Researcher: The binder covers a surface of a MaoC-like domain-containing protein from an unclassified Siphonobacter, made mostly of strands and their adjoining loops.

The target sequence is MESTAIAIAAVLKKYRLPALWNYALATLEISTKEGGTMGLQWRNFPNQMKAAVITESLTHDQLKVVLLPIIPKEQDPIPHAGTYSFSEEQVLNYLEETGDDNPIHTGNLAIVPGLLLLSFLEKKILQKPLQSVSVRFYEALLVNENFDVEQRTTSEWRVTKGSKQILLTLKFS

The starting 68-residue minibinder is SSSYRERAEQILDFAEAIRDELGEEYEELDEVIDELADILENGGSEEEFVDLMDRAQDILAEIIFEQN

The two are predicted to dock like this:
């Protein structure tokens, strides 16, 4: 199965810059709607923080991405049950395949790349490429951390951990 | 829990920055800023935080990606 998430990683390859280390996906949209300035734009936060805003072409659509600084974890997560997880090997294979060099994905309390999680959803859950979709990320998933996937409505899916902590929402339009 | 609060604070900071850049009134943005500030002060459920952050990010995306 061809993965839209991996194609997105390829399109975003030119934005693998040290300035974006310690940033993670917050918003990802794929649609036919035109808008925004193509390329990377920086938007300032209070306290000298910045958001990275990316608009790119993706085959027949526009890809729109907002990256925000990560929220660091200070301690190991409490173990909880769940159906799925990503091993260190799976994450390292993804990093090798895509060339993603963001240091948040390796070492202690390493974060699973958002696009790896989306690729998993495409292949194992949805069994179709992502199209006409809006994704919002709220919490990082750690390497070896268990998670579940739930369909909330005919067009809305969620990734969760523990009994009710929502990591992301995915909506088809 | 505390992660939702920190993300909501991040989104609020971003929304306020975008409002300041606009230099003009945008009612939906002002409303979501007020609601983010309220839920951060008074608390809410995870579902309420996620729904509000989702709505805020939708408004921000519309502004960010429709400005040229």
């Amino acid at each position: 199965m061809e993965s839209t998430a991996i194609a997105i990683a390829a399109v975003l390859k030119k934005y693998r810059l040290p300035a974006l280390w310690n940033y993670a996906l917050a918003t990802l949209e794929i649609s036919t709607k035109e808008g925004g300035t193509m390329g990377l734009q920086w938007r300032n936060f209070p306290n000298q923080m910045k958001a990275a805003v990316i608009t790119e072409s993706l085959t027949h659509d526009q890809l729109k991405v907002v990256l925000l600084p990560i929220i660091p974890k200070e301690q190991d997560p409490i173990p909880h049950a769940g159906t799925y997880s990503f091993s260190e090997e799976q994450v390292l294979n993804y990093l090798e395949e895509t060339g993603d060099d963001n240091p948040i994905h390796t070492g202690n309390l390493a974060i699973v790349p958002g696009l790896l999680l989306l690729s998993f959803l495409e292949k194992k859950i949805l069994q179709k490429p992502l199209q006409s979709v809006s994704v919002r990320f709220y919490e990082a998933l750690l390497v070896n951390e268990n998670f579940d996937v739930e369909q909330r409505t005919t067009s809305e899916w969620r990734v969760t951990k523990g009994s009710k902590q929502i990591l992301l929402t995915l909506k088809f339009s | 829990s505390s992660s939702y609060r920190e993300r909501a604070e991040q989104i609020l900071d971003f929304a306020e920055a975008i409002r300041d850049e606009l230099g003009e009134e945008y009612e939906e943005l002002d409303e979501v800023i007020d609601e983010l500030a309220d839920i951060l002060e008074n608390g809410g459920s995870e579902e309420e935080f996620v729904d509000l952050m989702d709505r805020a990010q939708d408004i921000l995306a519309e502004i960010i990606f429709e400005q040229n």

Modeller: Its first and third helices face that surface. Every structure and change in binding here is a computer prediction, not a laboratory measurement.

Researcher: With Met53→Trp/Phe65→Leu in the binder, would the complex be more or less stable?

Modeller: Much less stable, by prediction. On the third helix, Met53 rests on the target's Tyr138, and Phe65 on its Val53, Lys64 and Val66. The variant has no reliable pose, so crowding by tryptophan and reduced coverage by leucine are only possibilities.

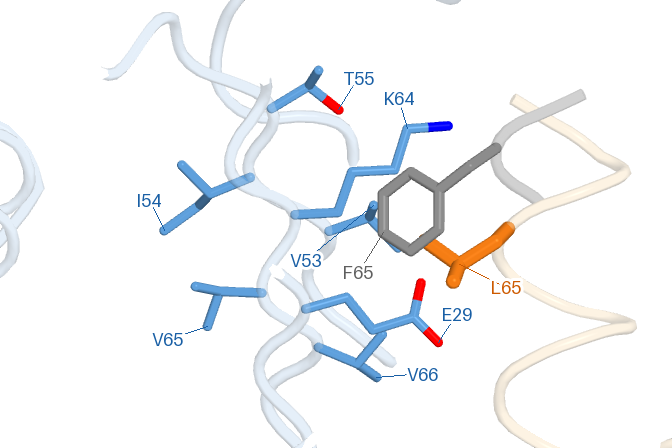
Phe65→Leu near the target's Val53, Lys64 and Val66, with the old side chain gray, the new one orange and target residues blue. Each close-up shows one of several predicted models, with close polar atoms joined by dashes; the text goes by what most predictions agree on, which may be fewer bonds.

Researcher: What does Gln10→Asn/Val50→Pro do to the interaction?

Modeller: It is predicted to loosen it greatly, leaving no dependable pose. Gln10, on the first helix, hydrogen-bonds to the backbone of the target's Pro69, while Val50, on the third, touches its Tyr138 and Ile166. Asparagine has less reach and proline disrupts helices; either could matter.

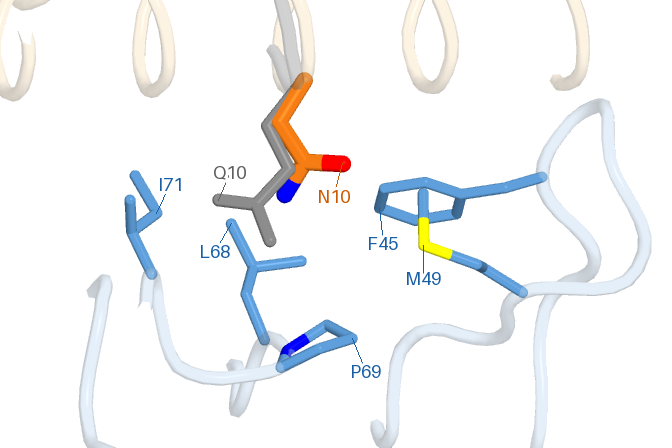
Gln10→Asn, laid onto the earlier pose, near the target's Leu68, Pro69 and Ile71.

Researcher: Should I expect Glu6→Tyr/Gln10→Met to bind better or worse than the current lead?

Modeller: Worse; predicted binding drops. Tyr6 keeps the contact with the target's Ile71. Met10 trades the hydrogen bond for packing against its Met49, Leu68, Pro69 and Ile71, while the binder's Arg7 and Asp13 each lose a contact. The added hydrophobic packing apparently doesn't compensate.

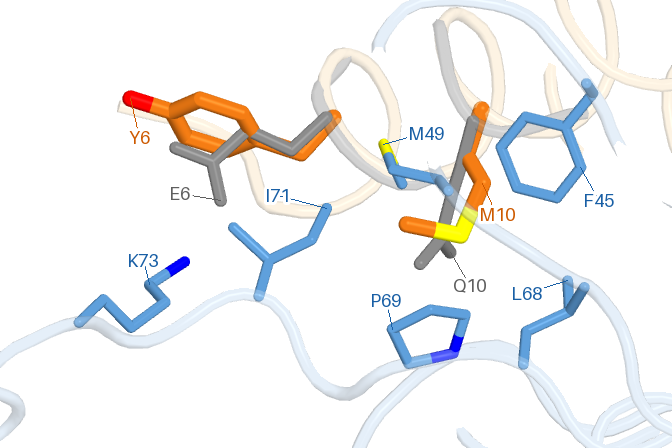
Glu6→Tyr/Gln10→Met beside the target's Met49, Leu68, Pro69 and Ile71.

Researcher: Briefly: Glu21→His and binding?

Modeller: It severely impairs predicted binding, and the binder's placement becomes uncertain. Glu21, on the first helix, forms a salt bridge with the target's Arg43. Histidine is mostly neutral, so losing that charge pair is the likely cause.

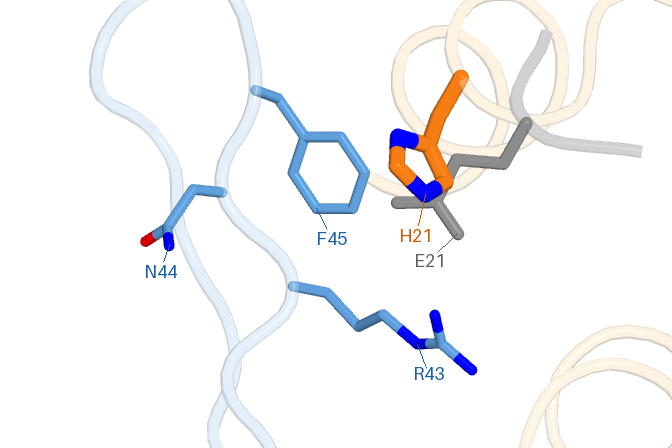
Glu21→His beside the target's Arg43 and Phe45.

Researcher: Is Ser3→Thr tolerated without loss of affinity?

Modeller: Yes, with predicted affinity about unchanged. Ser3, at the start of the first helix, hydrogen-bonds to the target's Glu139. Threonine touches it without that bond, which therefore seems dispensable. The starting design remains the current lead.

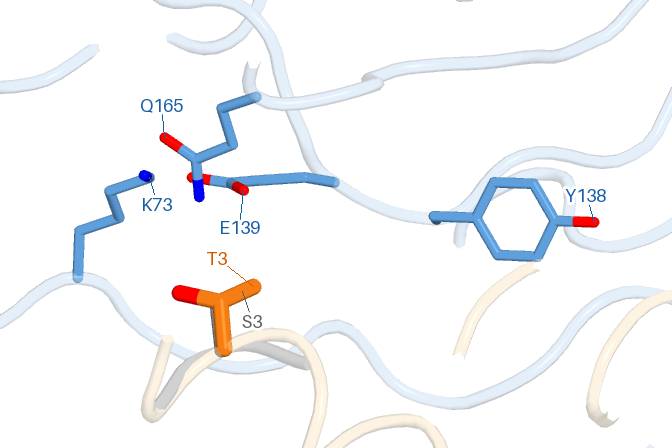
Ser3→Thr near the target's Tyr138 and Glu139.

Researcher: Would Ile18→Leu make the complex more or less stable?

Modeller: Less stable, as modelled. Ile18, on the first helix, lies against the target's Arg43. Leucine is the same size but branches differently, so shape may matter, though there is no trustworthy pose to show how.

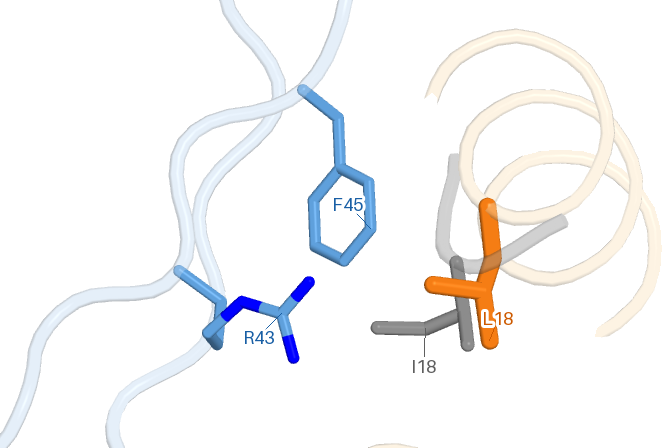
Ile18→Leu beside the target's Arg43 and Phe45.

Researcher: Tell me what Gln10→Glu/Phe65→Tyr does to the interaction.

Modeller: It loosens it sharply in the prediction, with no convincing pose. Glutamate cannot donate glutamine's hydrogen bond to the target's backbone, and tyrosine brings a hydroxyl toward its Val53 and Val66. Their effects can't be separated.

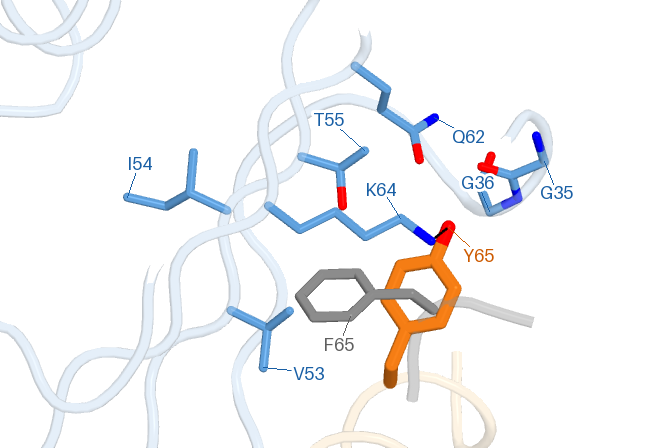
Phe65→Tyr near the target's Gly36, Val53 and Lys64.

Researcher: I'm deciding whether to order Gln57→Trp. Is it better or worse than the current lead?

Modeller: Better; predicted binding improves. Gln57, on the third helix, hydrogen-bonds to the target's Thr27 and touches its Arg136. Tryptophan gives up the bond but spreads across Ala26, Thr27, Val66, Leu68, Arg136 and Tyr138, probably burying nonpolar surface that glutamine leaves uncovered. The pose also shifts, bringing the binder's Phe14 onto the target's Met49. This becomes the current lead.

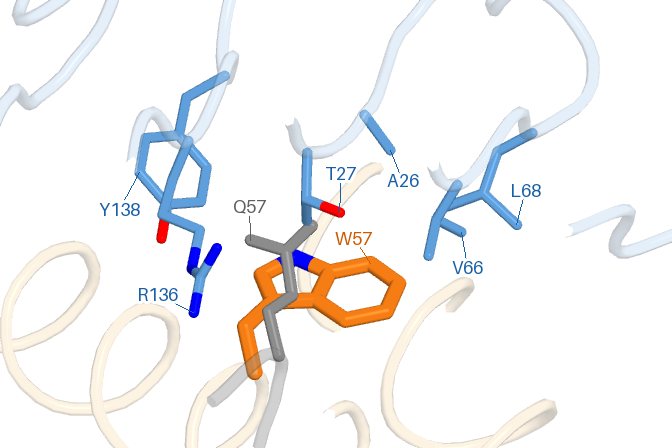
Gln57→Trp among the target's Ala26, Thr27, Val66, Leu68, Arg136 and Tyr138.

Researcher: And the effect of Tyr4→Leu/Val50→Met on binding?

Modeller: It is expected to impair it. Tyr4 lies against the target's Gln165 and Ile166 and hydrogen-bonds to the latter's backbone, whereas leucine only grazes Tyr138 and Glu139. Met50 keeps valine's partners, but the binder's Asp51 loses its salt bridge with the target's Arg158. Losing tyrosine's contacts is a plausible cause, though it isn't isolated.

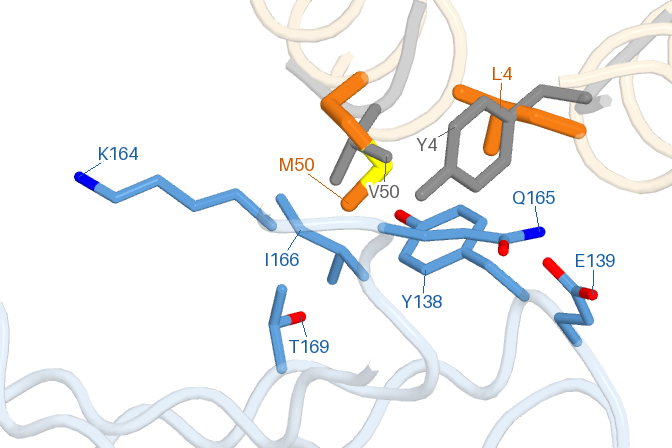
Tyr4→Leu/Val50→Met near the target's Tyr138, Gln165 and Ile166.

Researcher: Can the binder take Asp54→Val without losing affinity?

Modeller: No, predicted affinity falls steeply and no credible pose remains. Asp54, midway along the third helix, hydrogen-bonds to the target's Tyr138 and Thr169 and pairs with its Lys171. Valine's side chain can do neither, probably leaving those polar groups unsatisfied.

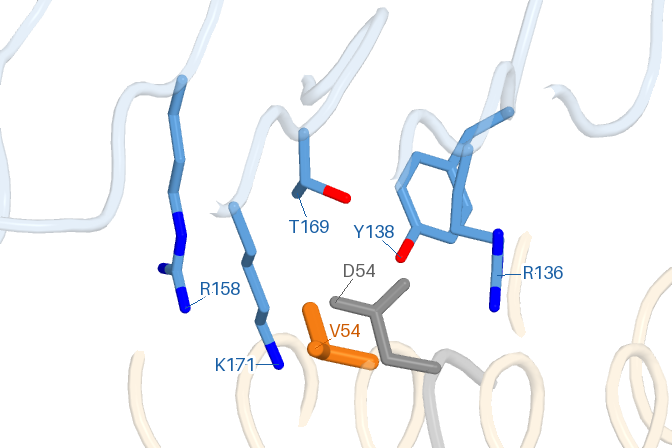
Asp54→Val near the target's Tyr138, Thr169 and Lys171.

Researcher: If Glu47→Asp went in, how stable would the complex be?

Modeller: About equally stable, by prediction. Glu47, early in the third helix, forms salt bridges with the target's Arg152 and Arg158. The shorter aspartate reaches only Arg158, which seems sufficient. The current lead keeps glutamate.

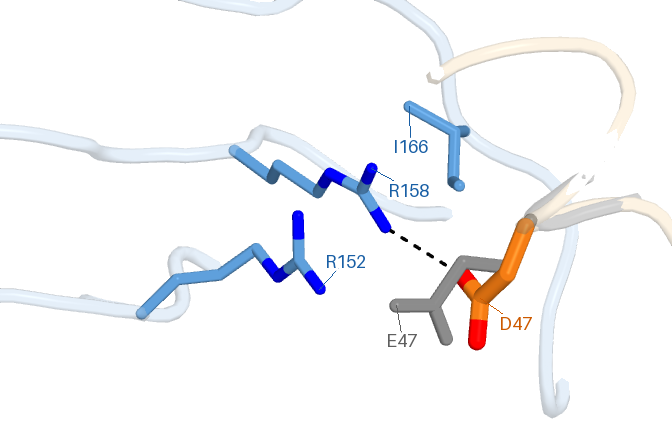
Glu47→Asp facing the target's Arg152 and Arg158.

Researcher: How does Gln10→Leu/Glu46→Trp affect the interaction?

Modeller: The modelled interaction loosens. Leu10 keeps touching the target's Leu68 and adds Ile71, but loses the bond to Pro69. Trp46 retains glutamate's contact with the target's Lys164 and adds Ile166. Meanwhile the binder's Trp57 leaves Leu68, so the new packing may come at the expense of an existing fit.

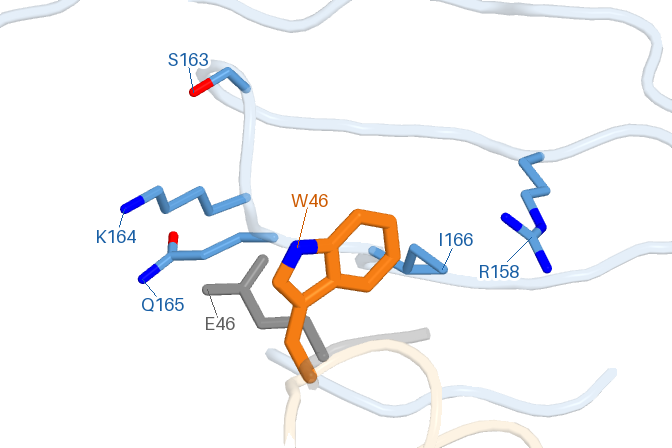
Glu46→Trp near the target's Lys164, Gln165 and Ile166.

Researcher: Does Met53→Trp/Ile64→Tyr bind better or worse than the current lead?

Modeller: Far worse, the prediction says, with no reliable pose. Met53 touches the target's Tyr138, and Ile64, late in the third helix, its Phe45 and Met49. Both replacements add bulk. Trp53 appears in two variants that fare this badly, which casts suspicion on it, but never alone.

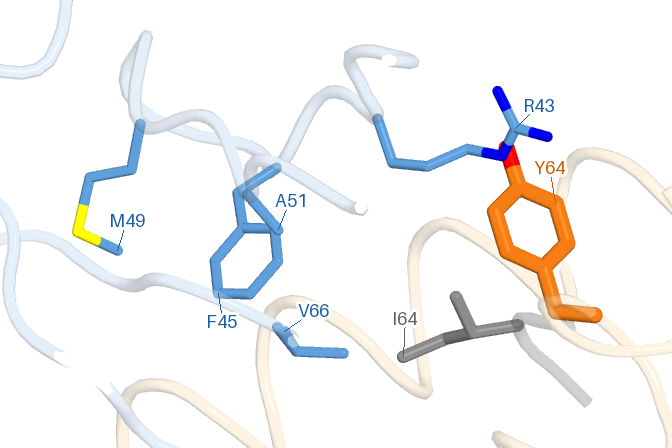
Ile64→Tyr near the target's Arg43, Phe45 and Met49.

Researcher: In short, Asp13→Glu/Ile64→Met and binding?

Modeller: It improves predicted binding. Asp13, on the first helix, has a hydrogen bond involving backbone with the target's Asn47; the longer glutamate both bonds to and nestles against that residue. Met64 gives up isoleucine's contacts and only brushes the target's Val53 and Val66, while the binder's Phe14 regains Arg43 and Ala51. Neither replacement can take sole credit, and both enter the current lead.

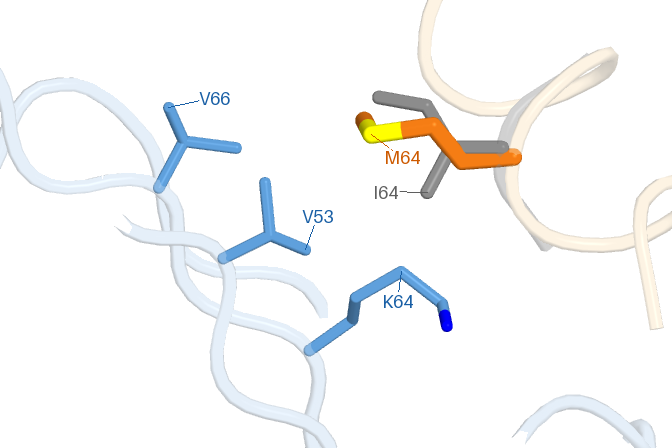
Ile64→Met near the target's Val53, Lys64 and Val66, with the old binder laid onto the new pose.

Researcher: Is affinity preserved with Glu6→Val?

Modeller: Yes, computed affinity holds about level. Both side chains lean on the target's Ile71, so the charge seems unnecessary there. The current lead stays as it is.

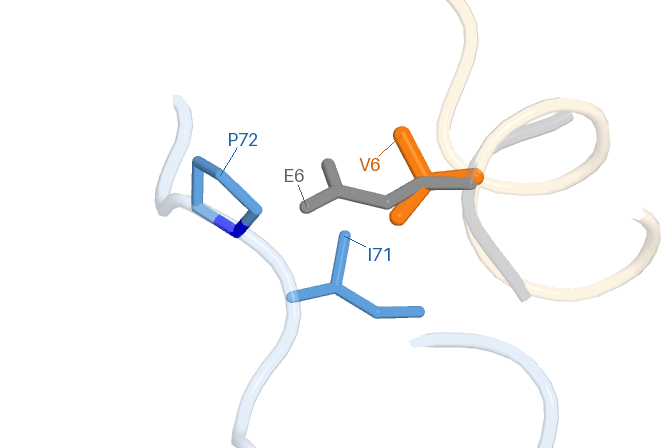
Glu6→Val beside the target's Ile71 and Pro72.

Researcher: Would Glu6→Ile/Phe14→Met leave the complex more or less stable?

Modeller: More stable, as predicted. Ile6 still touches the target's Ile71. Phe14 lies against its Arg43, Phe45, Ala51 and Val66, whereas methionine settles on Phe45, Met49 and Leu68, perhaps because a flexible chain fits that hydrophobic patch better. The binder's Gln67 and Asn68 gain hydrogen bonds to the target's Arg43 and Thr37, respectively. Gln10 loses its bond to Pro69, so that bond isn't essential. Both replacements are carried forward, their shares unresolved.

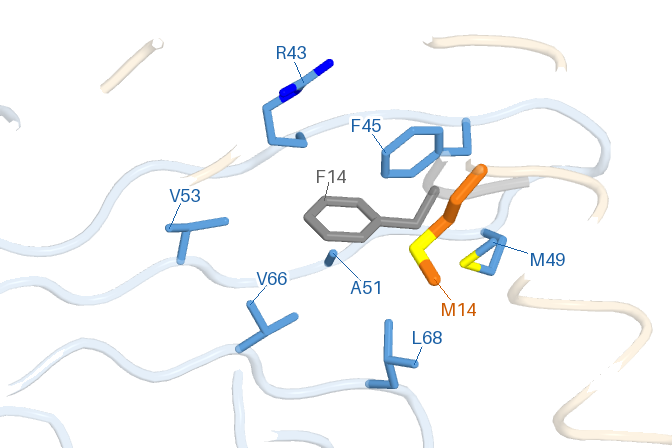
Phe14→Met among the target's Arg43, Phe45, Met49 and Leu68.

Researcher: What happens to the interaction with Ala61→Leu?

Modeller: Nothing notable; the predicted interaction holds. Ala61, on the third helix, has no consistent partner. Leucine reaches the target's Thr27 and Glu29, but the binder's Trp57 loses Val66 and its Asn68 loses the bond to Thr37. Gains and losses may cancel, and alanine stays.

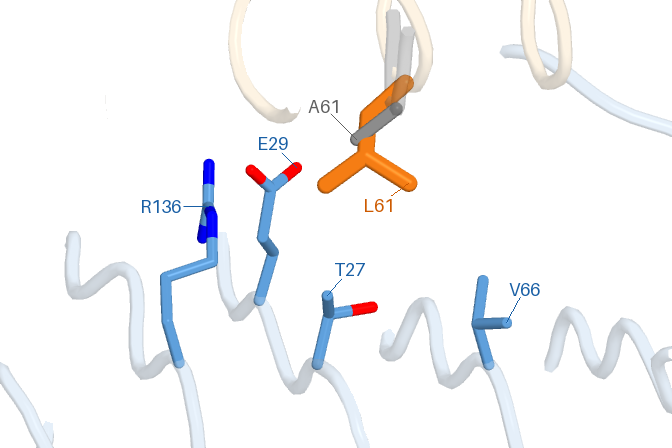
Ala61→Leu near the target's Thr27, Glu29 and Val66.

Researcher: Would Ser3→Val/Met64→Ile be a better or worse order than the current lead?

Modeller: Worse; expected binding drops. Ser3 now scarcely meets the target, and valine adds packing on its Ile71 and Glu139. Met64 by now rests on the target's Phe45 and Val66; isoleucine keeps Phe45 and gains a backbone bond with Arg43, but loses Val66. The binder's Met14 also leaves Leu68. Methionine may suit position 64 better, though Val3 clouds the comparison.

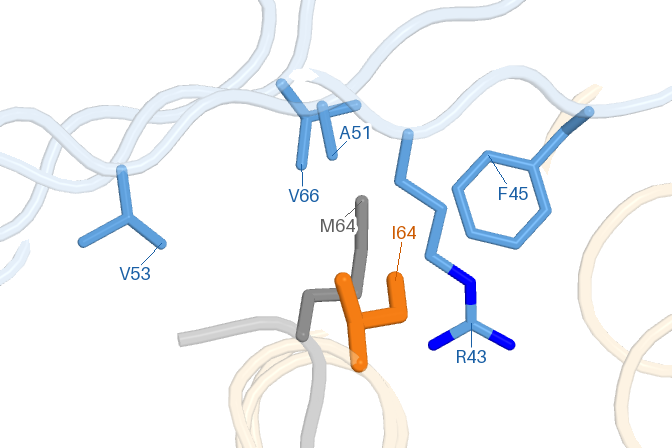
Met64→Ile near the target's Arg43, Phe45 and Val66.

Researcher: Which design comes out best overall?

Modeller: The one carrying Glu6→Ile/Asp13→Glu/Phe14→Met/Gln57→Trp/Ile64→Met. It is predicted to bind far better than the start, with a confidently modelled interface.

Its sequence is SSSYRIRAEQILEMAEAIRDELGEEYEELDEVIDELADILENGGSEEEFVDLMDRAWDILAEIMFEQN

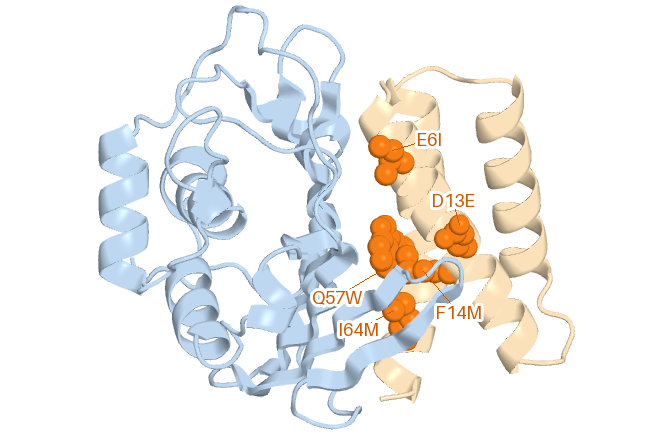
The final complex, with the target pale blue, the binder pale orange and side chains that differ from the start as orange spheres.

Researcher: So what does this target want from a binder?

Modeller: The predictions favor a hydrophobic center with charged partners around it. Binder position 57 benefits from a large aromatic spanning the target's surface from Ala26 to Tyr138. The best design has flexible methionines at 14 and 64 around the target's Phe45, and Glu13 against its Asn47, though each arrived with another replacement.

They also favor keeping the binder's Glu21 opposite the target's Arg43, Asp54 by its Tyr138 and Thr169, and isoleucine at 18. Either acid serves at 47, and positions 3, 6 and 61 allow some latitude. Paired variants suggest, less firmly, retaining Tyr4, Gln10, Val50, Met53 and Phe65. Avoid removing the acids at 21 and 54, putting proline within a helix, or adding bulk that displaces existing contacts.